# Reshaping a nanobody against PilT

The target is the twitching motility protein PilT from *Endozoicomonas montiporae*.

Target sequence: MNIDKILQLLADKKGSECFFTVGIPPNLKIGKSIHNVGSTVLTSEQANQSIRAFMGEERFEQFAKNKECNYGYNLKDVGRFRISAFFQKSEPGMVIL

Starting nanobody, numbered sequentially rather than by an antibody scheme: QVQLVESGGGLVQAGGSLRLSCAASRRISSYYDMAWFRQAPGKEREFVAKIERFFGTTTYGDSVKGRFTISRDKGKNTVYLQMDSLKPEDTAVYYCAAIDVLIDSIDPKNYAYWGQGTQVTVSS

Co-folded model of the target and the binder:
């Protein structure tokens, strides 16, 4: 899954947060409400592949070692985001602002 | 302006196959999940198949499961419905439809855009 496309959707919908957690569909906070993106529950494999592709190999390796990662991300023509990546129950996840 | 355009309908004998196409505008293909519905004379529109934008996850109606396959052309705004092992009961007008990716539904009332429909007729 291409996380940049989800961020484009977040910006288009004027949402405030994006959540990637294994075991639920990706979801967006828009106003006070949480909205699932599709019906597909994120698997461990999908989350790992997507987060690795999004961060790049080098940053992901540091993330996997440290079990956390926080950085700023500028998506051209869309906006700036704060990335908070973490491990929960040995599974990678992200919250993006 | 035309947002969704179906093609590929026609007359086919039972046991045969047809492939329907739906061309969508770039805006629709970027923010919407795509689906097929059908309507036989005197019946309500029936959900046939849906393909989700971000994961490509597919969902099928019980009456077509195992016989029909929904797919899309990567990098293009076209969705397909491959219909195999066709039966006379599959005779209907087939509609392409689009639903917001944030709405998970097979209820036609939740679909924002509809094509004009293409006739599929399956003779015995």
């Amino acid at each position: 899954m291409n996380i940049d496309k989800i961020l484009q959707l977040l910006a288009d919908k004027k949402g405030s947060e994006c959540f990637f957690t294994v075991g639920i569909p990706p979801n967006l906070k828009i106003g006070k409400s949480i909205h699932n993106v599709g019906s597909t529950v994120l698997t461990s494999e999908q989350a790992n592949q997507s987060i690795r592709a999004f961060m790049g190999e080098e940053r992901f390796e540091q993330f996997a070692k440290n079990k956390e990662c926080n950085y700023g991300y500028n998506l051209k023509d869309v906006g700036r985001f704060r990335i908070s990546a973490f491990f929960q129950k040995s599974e990678p996840g992200m919250v993006i602002l | 302006q035309v947002q969704l355009v179906e093609s590929g309908g026609g007359l086919v004998q039972a046991g045969g196959s047809l492939r329907l196409s739906c061309a969508a505008s770039r805006r629709i293909s970027s923010y919407y999940d795509m689906a097929w519905f059908r309507q036989a004379p005197g019946k309500e529109r029936e959900f046939v198949a849906k393909i989700e934008r971000f994961f490509g996850t597919t969902t099928y109606g019980d009456s077509v499961k195992g016989r029909f396959t929904i797919s899309r052309d990567k990098g293009k705004n076209t969705v397909y419905l491959q219909m195999d092992s066709l039966k006379p009961e599959d005779t209907a007008v087939y509609y392409c439809a689009a639903i917001d990716v944030l709405i998970d539904s097979i209820d036609p009332k939740n679909y924002a855009y509809w094509g004009q429909g293409t006739q599929v007729t399956v003779s015995s």

Every structure and binding effect described here is computed rather than measured.

## CDR3, CDR2 and the target's Gly38 loop

Q: What does p.Val101Leu/p.Leu102Phe do in the nanobody's CDR3? Val101 rests on target Leu9 and shares a backbone hydrogen bond with target Gly38, while Leu102 sits against target Lys13, His35 and Val37.

A: The variant is predicted to bind much more weakly, with no reliable placement on PilT. Both replacements stay hydrophobic but add bulk, so space may be limited here.

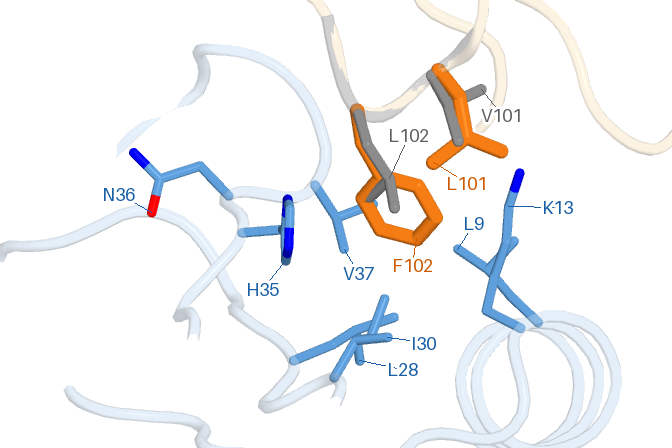
The p.Val101Leu/p.Leu102Phe variant overlaid on the earlier pose, with old side chains gray, new ones orange and target residues, including Leu9, His35 and Val37, blue. Dashes in these pictures mark polar contacts in a single prediction; a bond that most other predictions lack is treated as absent in the text.

Q: How does p.Glu52Thr/p.Asp104Asn fare? Glu52 in CDR2 lies against target Gly38 and hydrogen-bonds to target Ser39 and Thr40; Asp104 in CDR3 only grazes that serine.

A: It is computed to be strongly unfavorable, and no convincing complex emerges. Threonine may be too short to reproduce glutamate's hydrogen bonds, though its effect is not isolated.

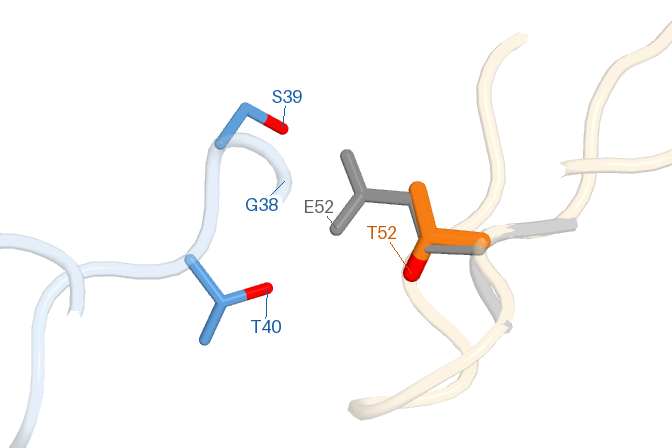
The p.Glu52Thr replacement beside target Gly38, Ser39 and Thr40.

Q: What about p.Ser30Asp/p.Phe55Trp? Ser30 in CDR1 has no consistent partner, whereas Phe55 in CDR2 touches target Met1, Pro26, Thr40 and Leu42.

A: Predicted binding is essentially unchanged, so the starting design stays. Trp55 keeps those neighbors and adds target Gln46, and Asp30 brushes target Lys5. However, binder Val101 loses its backbone bond to target Gly38, so gains and losses may cancel.

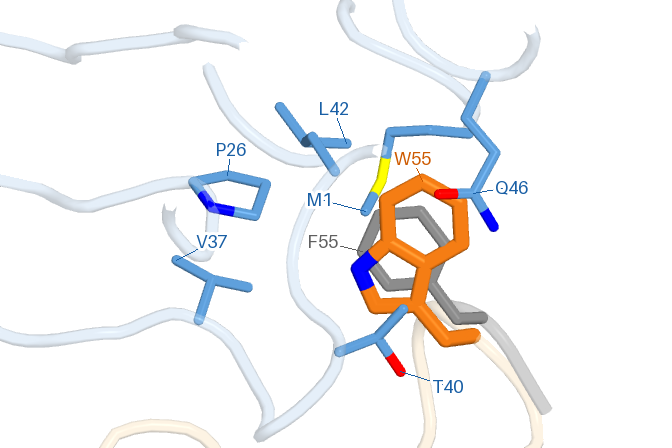
The p.Phe55Trp replacement among target Met1, Pro26, Leu42 and Gln46.

## Around the target helix

Q: What follows from p.Tyr31Arg/p.Ile103Lys? Tyr31 in CDR1 lies on Leu9 and Asp12 of the target helix; Ile103 in CDR3 makes no lasting contact.

A: Binding is predicted to be far weaker, and the nanobody's position becomes uncertain. Arginine could in principle pair with target Asp12, but it probably covers Leu9 less well than an aromatic ring.

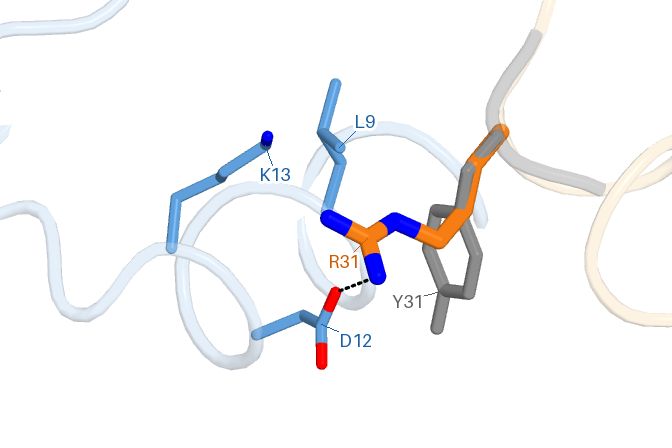
The p.Tyr31Arg replacement near target Leu9, Asp12 and Lys13.

Q: How does p.Phe54Leu/p.Leu102Arg play out? Phe54 in CDR2 nestles among target Lys5, Ile6, Leu9 and Val37, and Leu102 meets target Lys13, His35 and Val37.

A: This pair is computed to be highly unfavorable, leaving no trustworthy arrangement to inspect. Leucine may underfill the ring's space, and arginine would bring positive charge close to target Lys13.

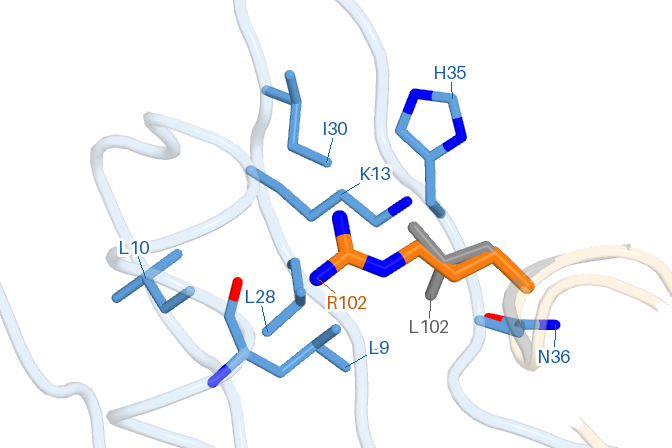
The p.Leu102Arg replacement overlaid on the earlier pose near target Lys13, Leu28, Ile30 and His35.

Q: And p.Tyr31Leu/p.Glu52Arg? Tyr31 covers target Leu9 and Asp12, while Glu52 hydrogen-bonds to target Ser39 and Thr40.

A: The nanobody is predicted to bind far more weakly and finds no dependable pose. Arginine cannot accept hydrogen bonds as glutamate does, and leucine lacks tyrosine's broad ring; either could matter.

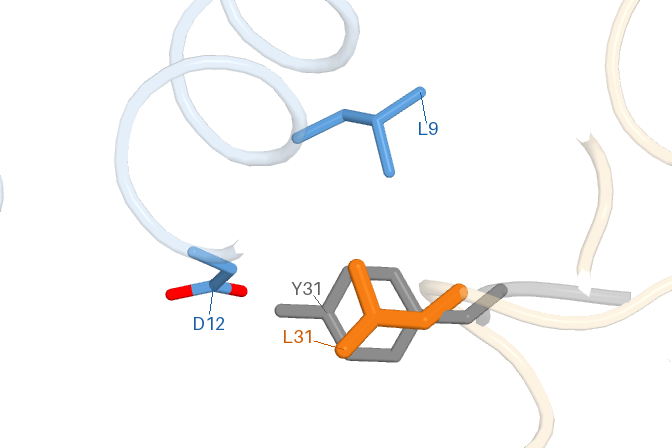
The p.Tyr31Leu replacement beside target Leu9 and Asp12.

Q: What happens with p.Tyr31Asp/p.Ile99Gly? Tyr31 contacts target Leu9 and Asp12, and Ile99 in CDR3 has no regular partner on PilT.

A: Computed binding weakens sharply, with no well-defined complex. Aspartate removes the ring and may repel target Asp12, while glycine could loosen CDR3.

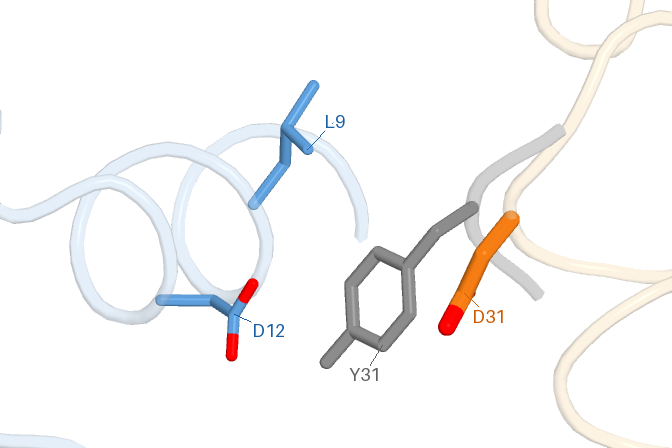
The p.Tyr31Asp replacement overlaid on the earlier pose by target Leu9 and Asp12.

Q: What is the effect of p.Glu52Leu/p.Leu102Tyr? Glu52 bonds to target Ser39 and Thr40, and Leu102 fits between target Lys13, His35 and Val37.

A: It is computed to be very unfavorable, and the binding geometry is unresolved. Leucine's side chain cannot form hydrogen bonds, and tyrosine may be too large for its site.

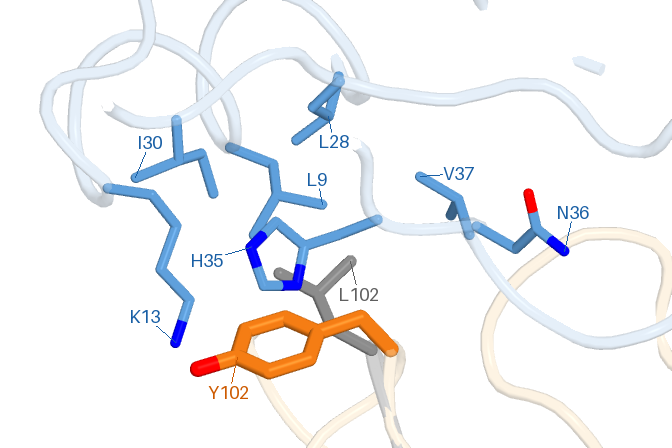
The p.Leu102Tyr replacement overlaid on the earlier pose among target Lys13, His35 and Val37.

## The target's Lys5 and the Met1 patch

Q: Where does p.Ser30Asp/p.Asp104Ser lead? Ser30 does not steadily engage PilT, and Asp104 only skims target Ser39.

A: The variant is predicted to bind more tightly and becomes the best design so far. Asp30 forms a salt bridge with target Lys5, while Ser104 has no persistent contact. The charge pair may help, but Asp30 brought no net gain alongside Trp55, so removing Asp104 may matter too.

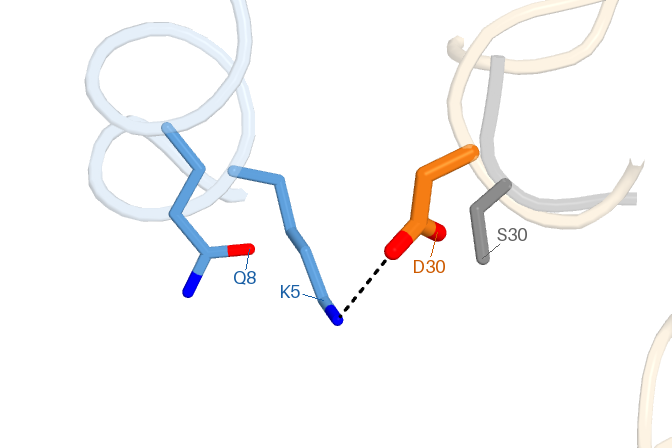
The p.Ser30Asp replacement near target Lys5 and Gln8.

Q: What does p.Phe55Met/p.Ile103Lys do to that design? Phe55 now touches target Met1, Pro26, Thr40, Leu42 and Gln46; Ile103 has no stable contact.

A: The pair is computed to be favorable, and both replacements carry forward. Met55 keeps all those neighbors except Pro26, and Lys103 finds no steady partner. Binder Glu52 and Thr57 gain contacts with target Thr40, binder Val101 shifts from target Leu9 to Val37, and binder Asp30 loses its salt bridge. Flexible methionine may let the loops settle differently, but its contribution cannot be separated from lysine's.

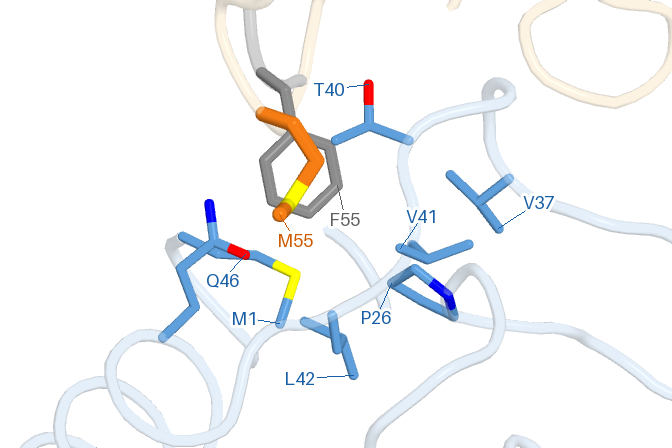
The p.Phe55Met replacement among target Met1, Thr40, Leu42 and Gln46.

Q: How about p.Met55Trp/p.Ile99Ala? Met55 lies against target Met1, Thr40, Leu42 and Gln46, while Ile99 makes no sustained contact.

A: This design is predicted to bind more weakly and is set aside. Trp55 keeps the same partners, but binder Phe54 trades target Ile6 for Met1, and binder Thr57 no longer rests on target Thr40. The larger ring may displace its neighbors, or alanine may support CDR3 less well.

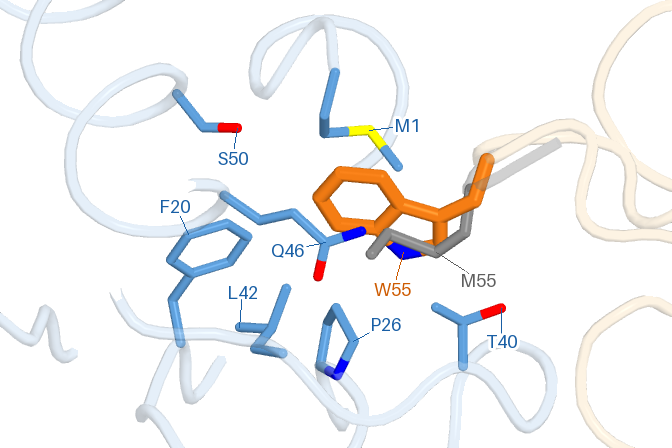
The p.Met55Trp replacement near target Met1, Thr40, Leu42 and Gln46.

## CDR3 and its neighboring loops

Q: What comes of p.Asp33Ser/p.Leu102Tyr? Asp33 in CDR1 just reaches target Gly38, and Leu102 presses on target Lys13, His35 and Val37.

A: Much weaker binding is predicted, without a credible pose. Tyr102 has now fared badly with different companions, which suggests crowding at this site.

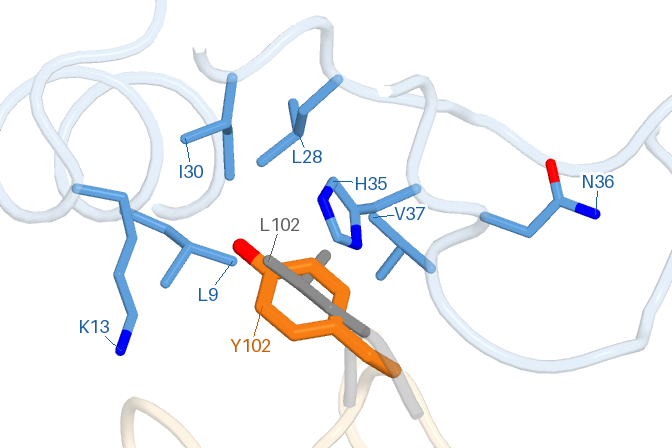
The p.Leu102Tyr replacement beside target Lys13, Ile30, His35 and Val37.

Q: How does p.Met55Trp/p.Ser104Asp compare? Met55 occupies the target's Met1 patch, and Ser104 leans on target Gly38 in the best design so far.

A: The combination is computed to be strongly unfavorable. Trp55 adds target Pro26, but Asp104 merely grazes target Ser39. Binder Thr57 and Val101 lose their packing against target Thr40 and Val37, respectively. The drop exceeds that of the previous Trp55 round, hinting that a carboxylate suits this spot less well than small, neutral serine.

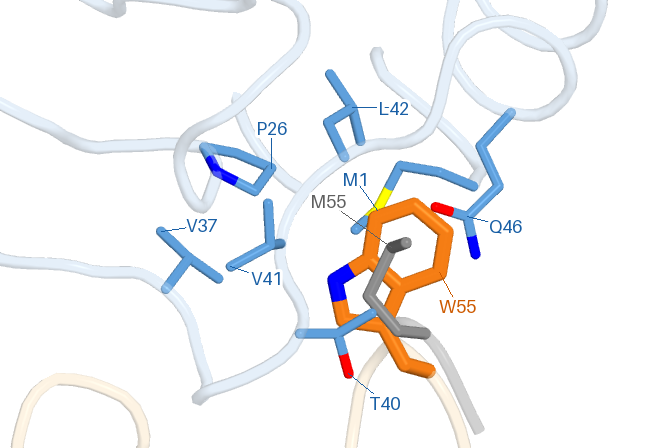
The p.Met55Trp replacement with target Met1, Pro26, Thr40 and Leu42.

Q: What does p.Tyr31Arg/p.Leu102His bring? Tyr31 sits on target Leu9 and Asp12, and Leu102 on target Lys13, His35 and Val37.

A: The variant is predicted to bind much more weakly and cannot be placed with confidence. Both replacements put more polar groups against partly hydrophobic surface, a plausible cost.

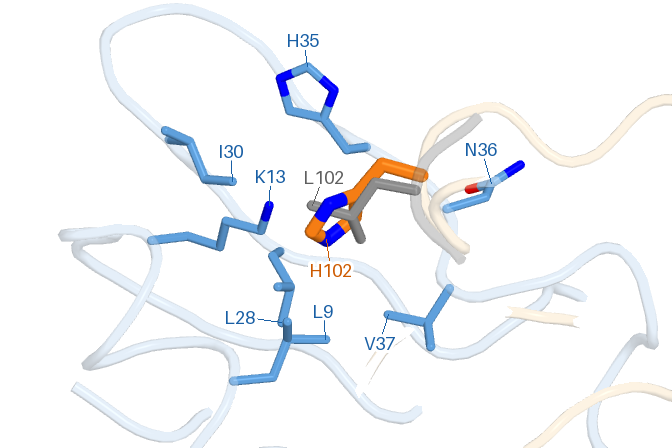
The p.Leu102His replacement overlaid on the earlier pose near target Lys13, His35 and Val37.

Q: And p.Val101His/p.Ser104Leu? Val101 touches target Val37 and bonds to the backbone of target Gly38, which Ser104 also contacts.

A: These are computed to be highly unfavorable together, with no clear docking geometry. Such a close approach to the target backbone probably leaves little room for larger side chains.

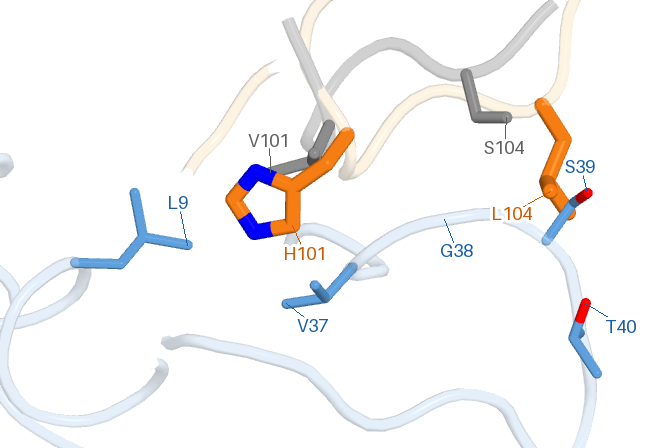
The p.Val101His/p.Ser104Leu variant overlaid on the earlier pose along target Val37, Gly38 and Ser39.

Q: What happens with p.Lys109Arg/p.Asn110Arg? Neither of these CDR3 residues consistently touches PilT.

A: Computed binding stays about level, and the pair is not kept. The arginines find no regular partners either, which likely explains the neutral result.

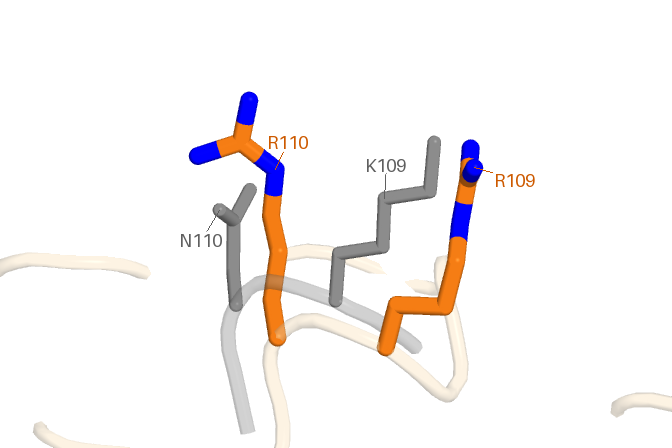
The p.Lys109Arg/p.Asn110Arg replacements, with no target residue near enough to draw.

## CDR2 between the helix and the target's Val37

Q: How does p.Arg53Leu/p.Met55Trp fare? Arg53 in CDR2 lightly touches target Lys5, and Met55 meets target Met1, Thr40, Leu42 and Gln46.

A: The nanobody is predicted to bind more tightly, and both replacements are kept. Leu53 still only brushes target Lys5, but Trp55 takes a new position against target Met1, Ile6, Pro26 and Val37, hydrogen-bonding to the Val37 backbone. Binder Asp30 regains its salt bridge, and binder Lys50 bonds to target Ser39. Since Trp55 brought no gain in earlier pairings, Leu53 may help the loop seat the ring where its indole NH finds a partner.

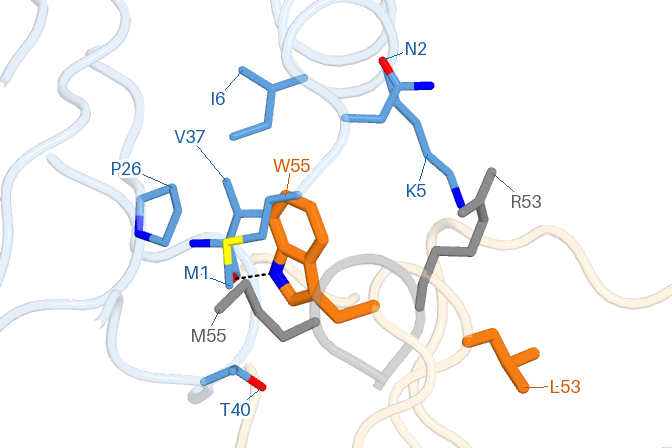
The p.Arg53Leu/p.Met55Trp replacements among target Met1, Lys5, Ile6, Pro26 and Val37.

Q: What about p.Phe54Leu/p.Val101Leu? Phe54 contacts target Lys5, Ile6, Leu9 and Val37, while Val101 touches target Val37 and shares a backbone bond with Gly38.

A: The pair is computed to be very unfavorable. Leu54 reaches only target Lys5, Leu101 touches target Val37 and Gly38 without the backbone bond, and binder Tyr31 loses target Asp12. Leucine seems too small at one site and too bulky at the other.

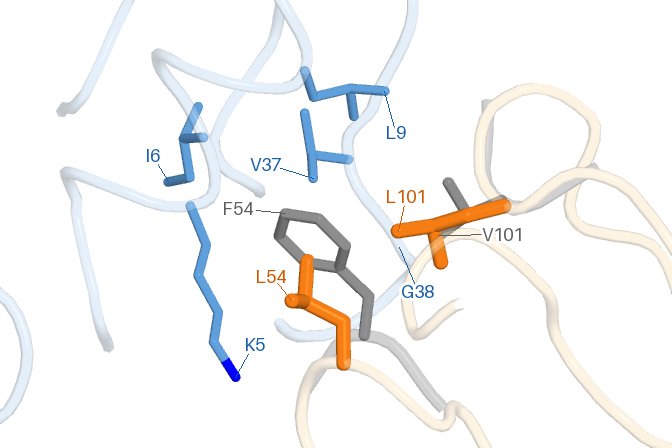
The p.Phe54Leu/p.Val101Leu replacements near target Lys5, Ile6, Leu9, Val37 and Gly38.

Q: What results from p.Tyr31Glu/p.Phe54Lys? Tyr31 covers target Leu9 and hydrogen-bonds to Asp12; Phe54 lies among target Lys5, Ile6, Leu9 and Val37.

A: Binding is predicted to be far weaker, with no reliable complex. Both rings are gone, and like charges may repel: Glu31 near target Asp12, and Lys54 near target Lys5.

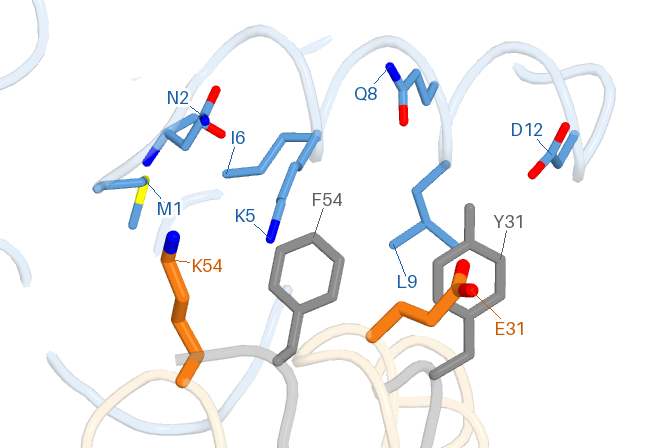
The p.Tyr31Glu/p.Phe54Lys replacements beside target Lys5, Ile6, Leu9 and Asp12.

## The whole interface

The best design overall carries p.Ser30Asp/p.Arg53Leu/p.Phe55Trp/p.Ile103Lys/p.Asp104Ser. It is predicted to bind much more tightly than the starting nanobody, with a confidently modelled interface.

Final sequence: QVQLVESGGGLVQAGGSLRLSCAASRRISDYYDMAWFRQAPGKEREFVAKIELFWGTTTYGDSVKGRFTISRDKGKNTVYLQMDSLKPEDTAVYYCAAIDVLKSSIDPKNYAYWGQGTQVTVSS

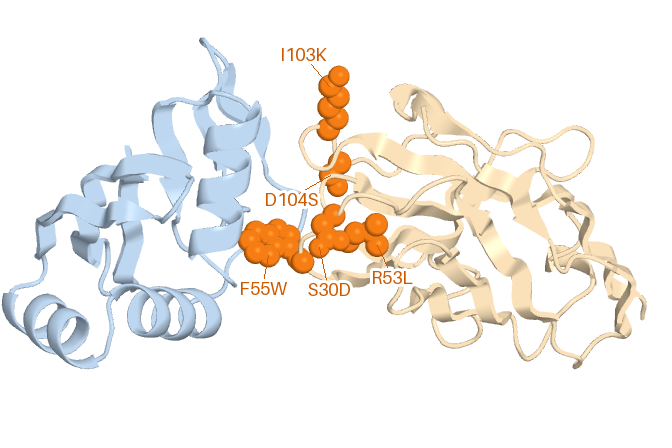
The final complex, with PilT pale blue, the nanobody pale orange and side chains that differ from the start as orange spheres.

Against the PilT helix, the predictions favor the binder's aromatic Tyr31 and Phe54, flanked by Asp30 and Asp100 pairing with target Lys5 and Lys13. In CDR3 they favor modest hydrophobic side chains: Val101, whose backbone bonds to target Gly38, and Leu102 against target His35 and Val37.

Target Ser39 and Thr40 are best matched by polar partners, here binder Glu52 with Lys50, Thr57 and small, neutral Ser104. Binder position 55 suits a hydrophobic side chain, with tryptophan favored in the company of Leu53.

Because replacements came in pairs, individual rules remain inferences. Still, the predictions argue against removing the binder's rings at 31 and 54, giving up Glu52, adding bulk or polarity at 101 and 102, or placing an acidic or large residue at 104.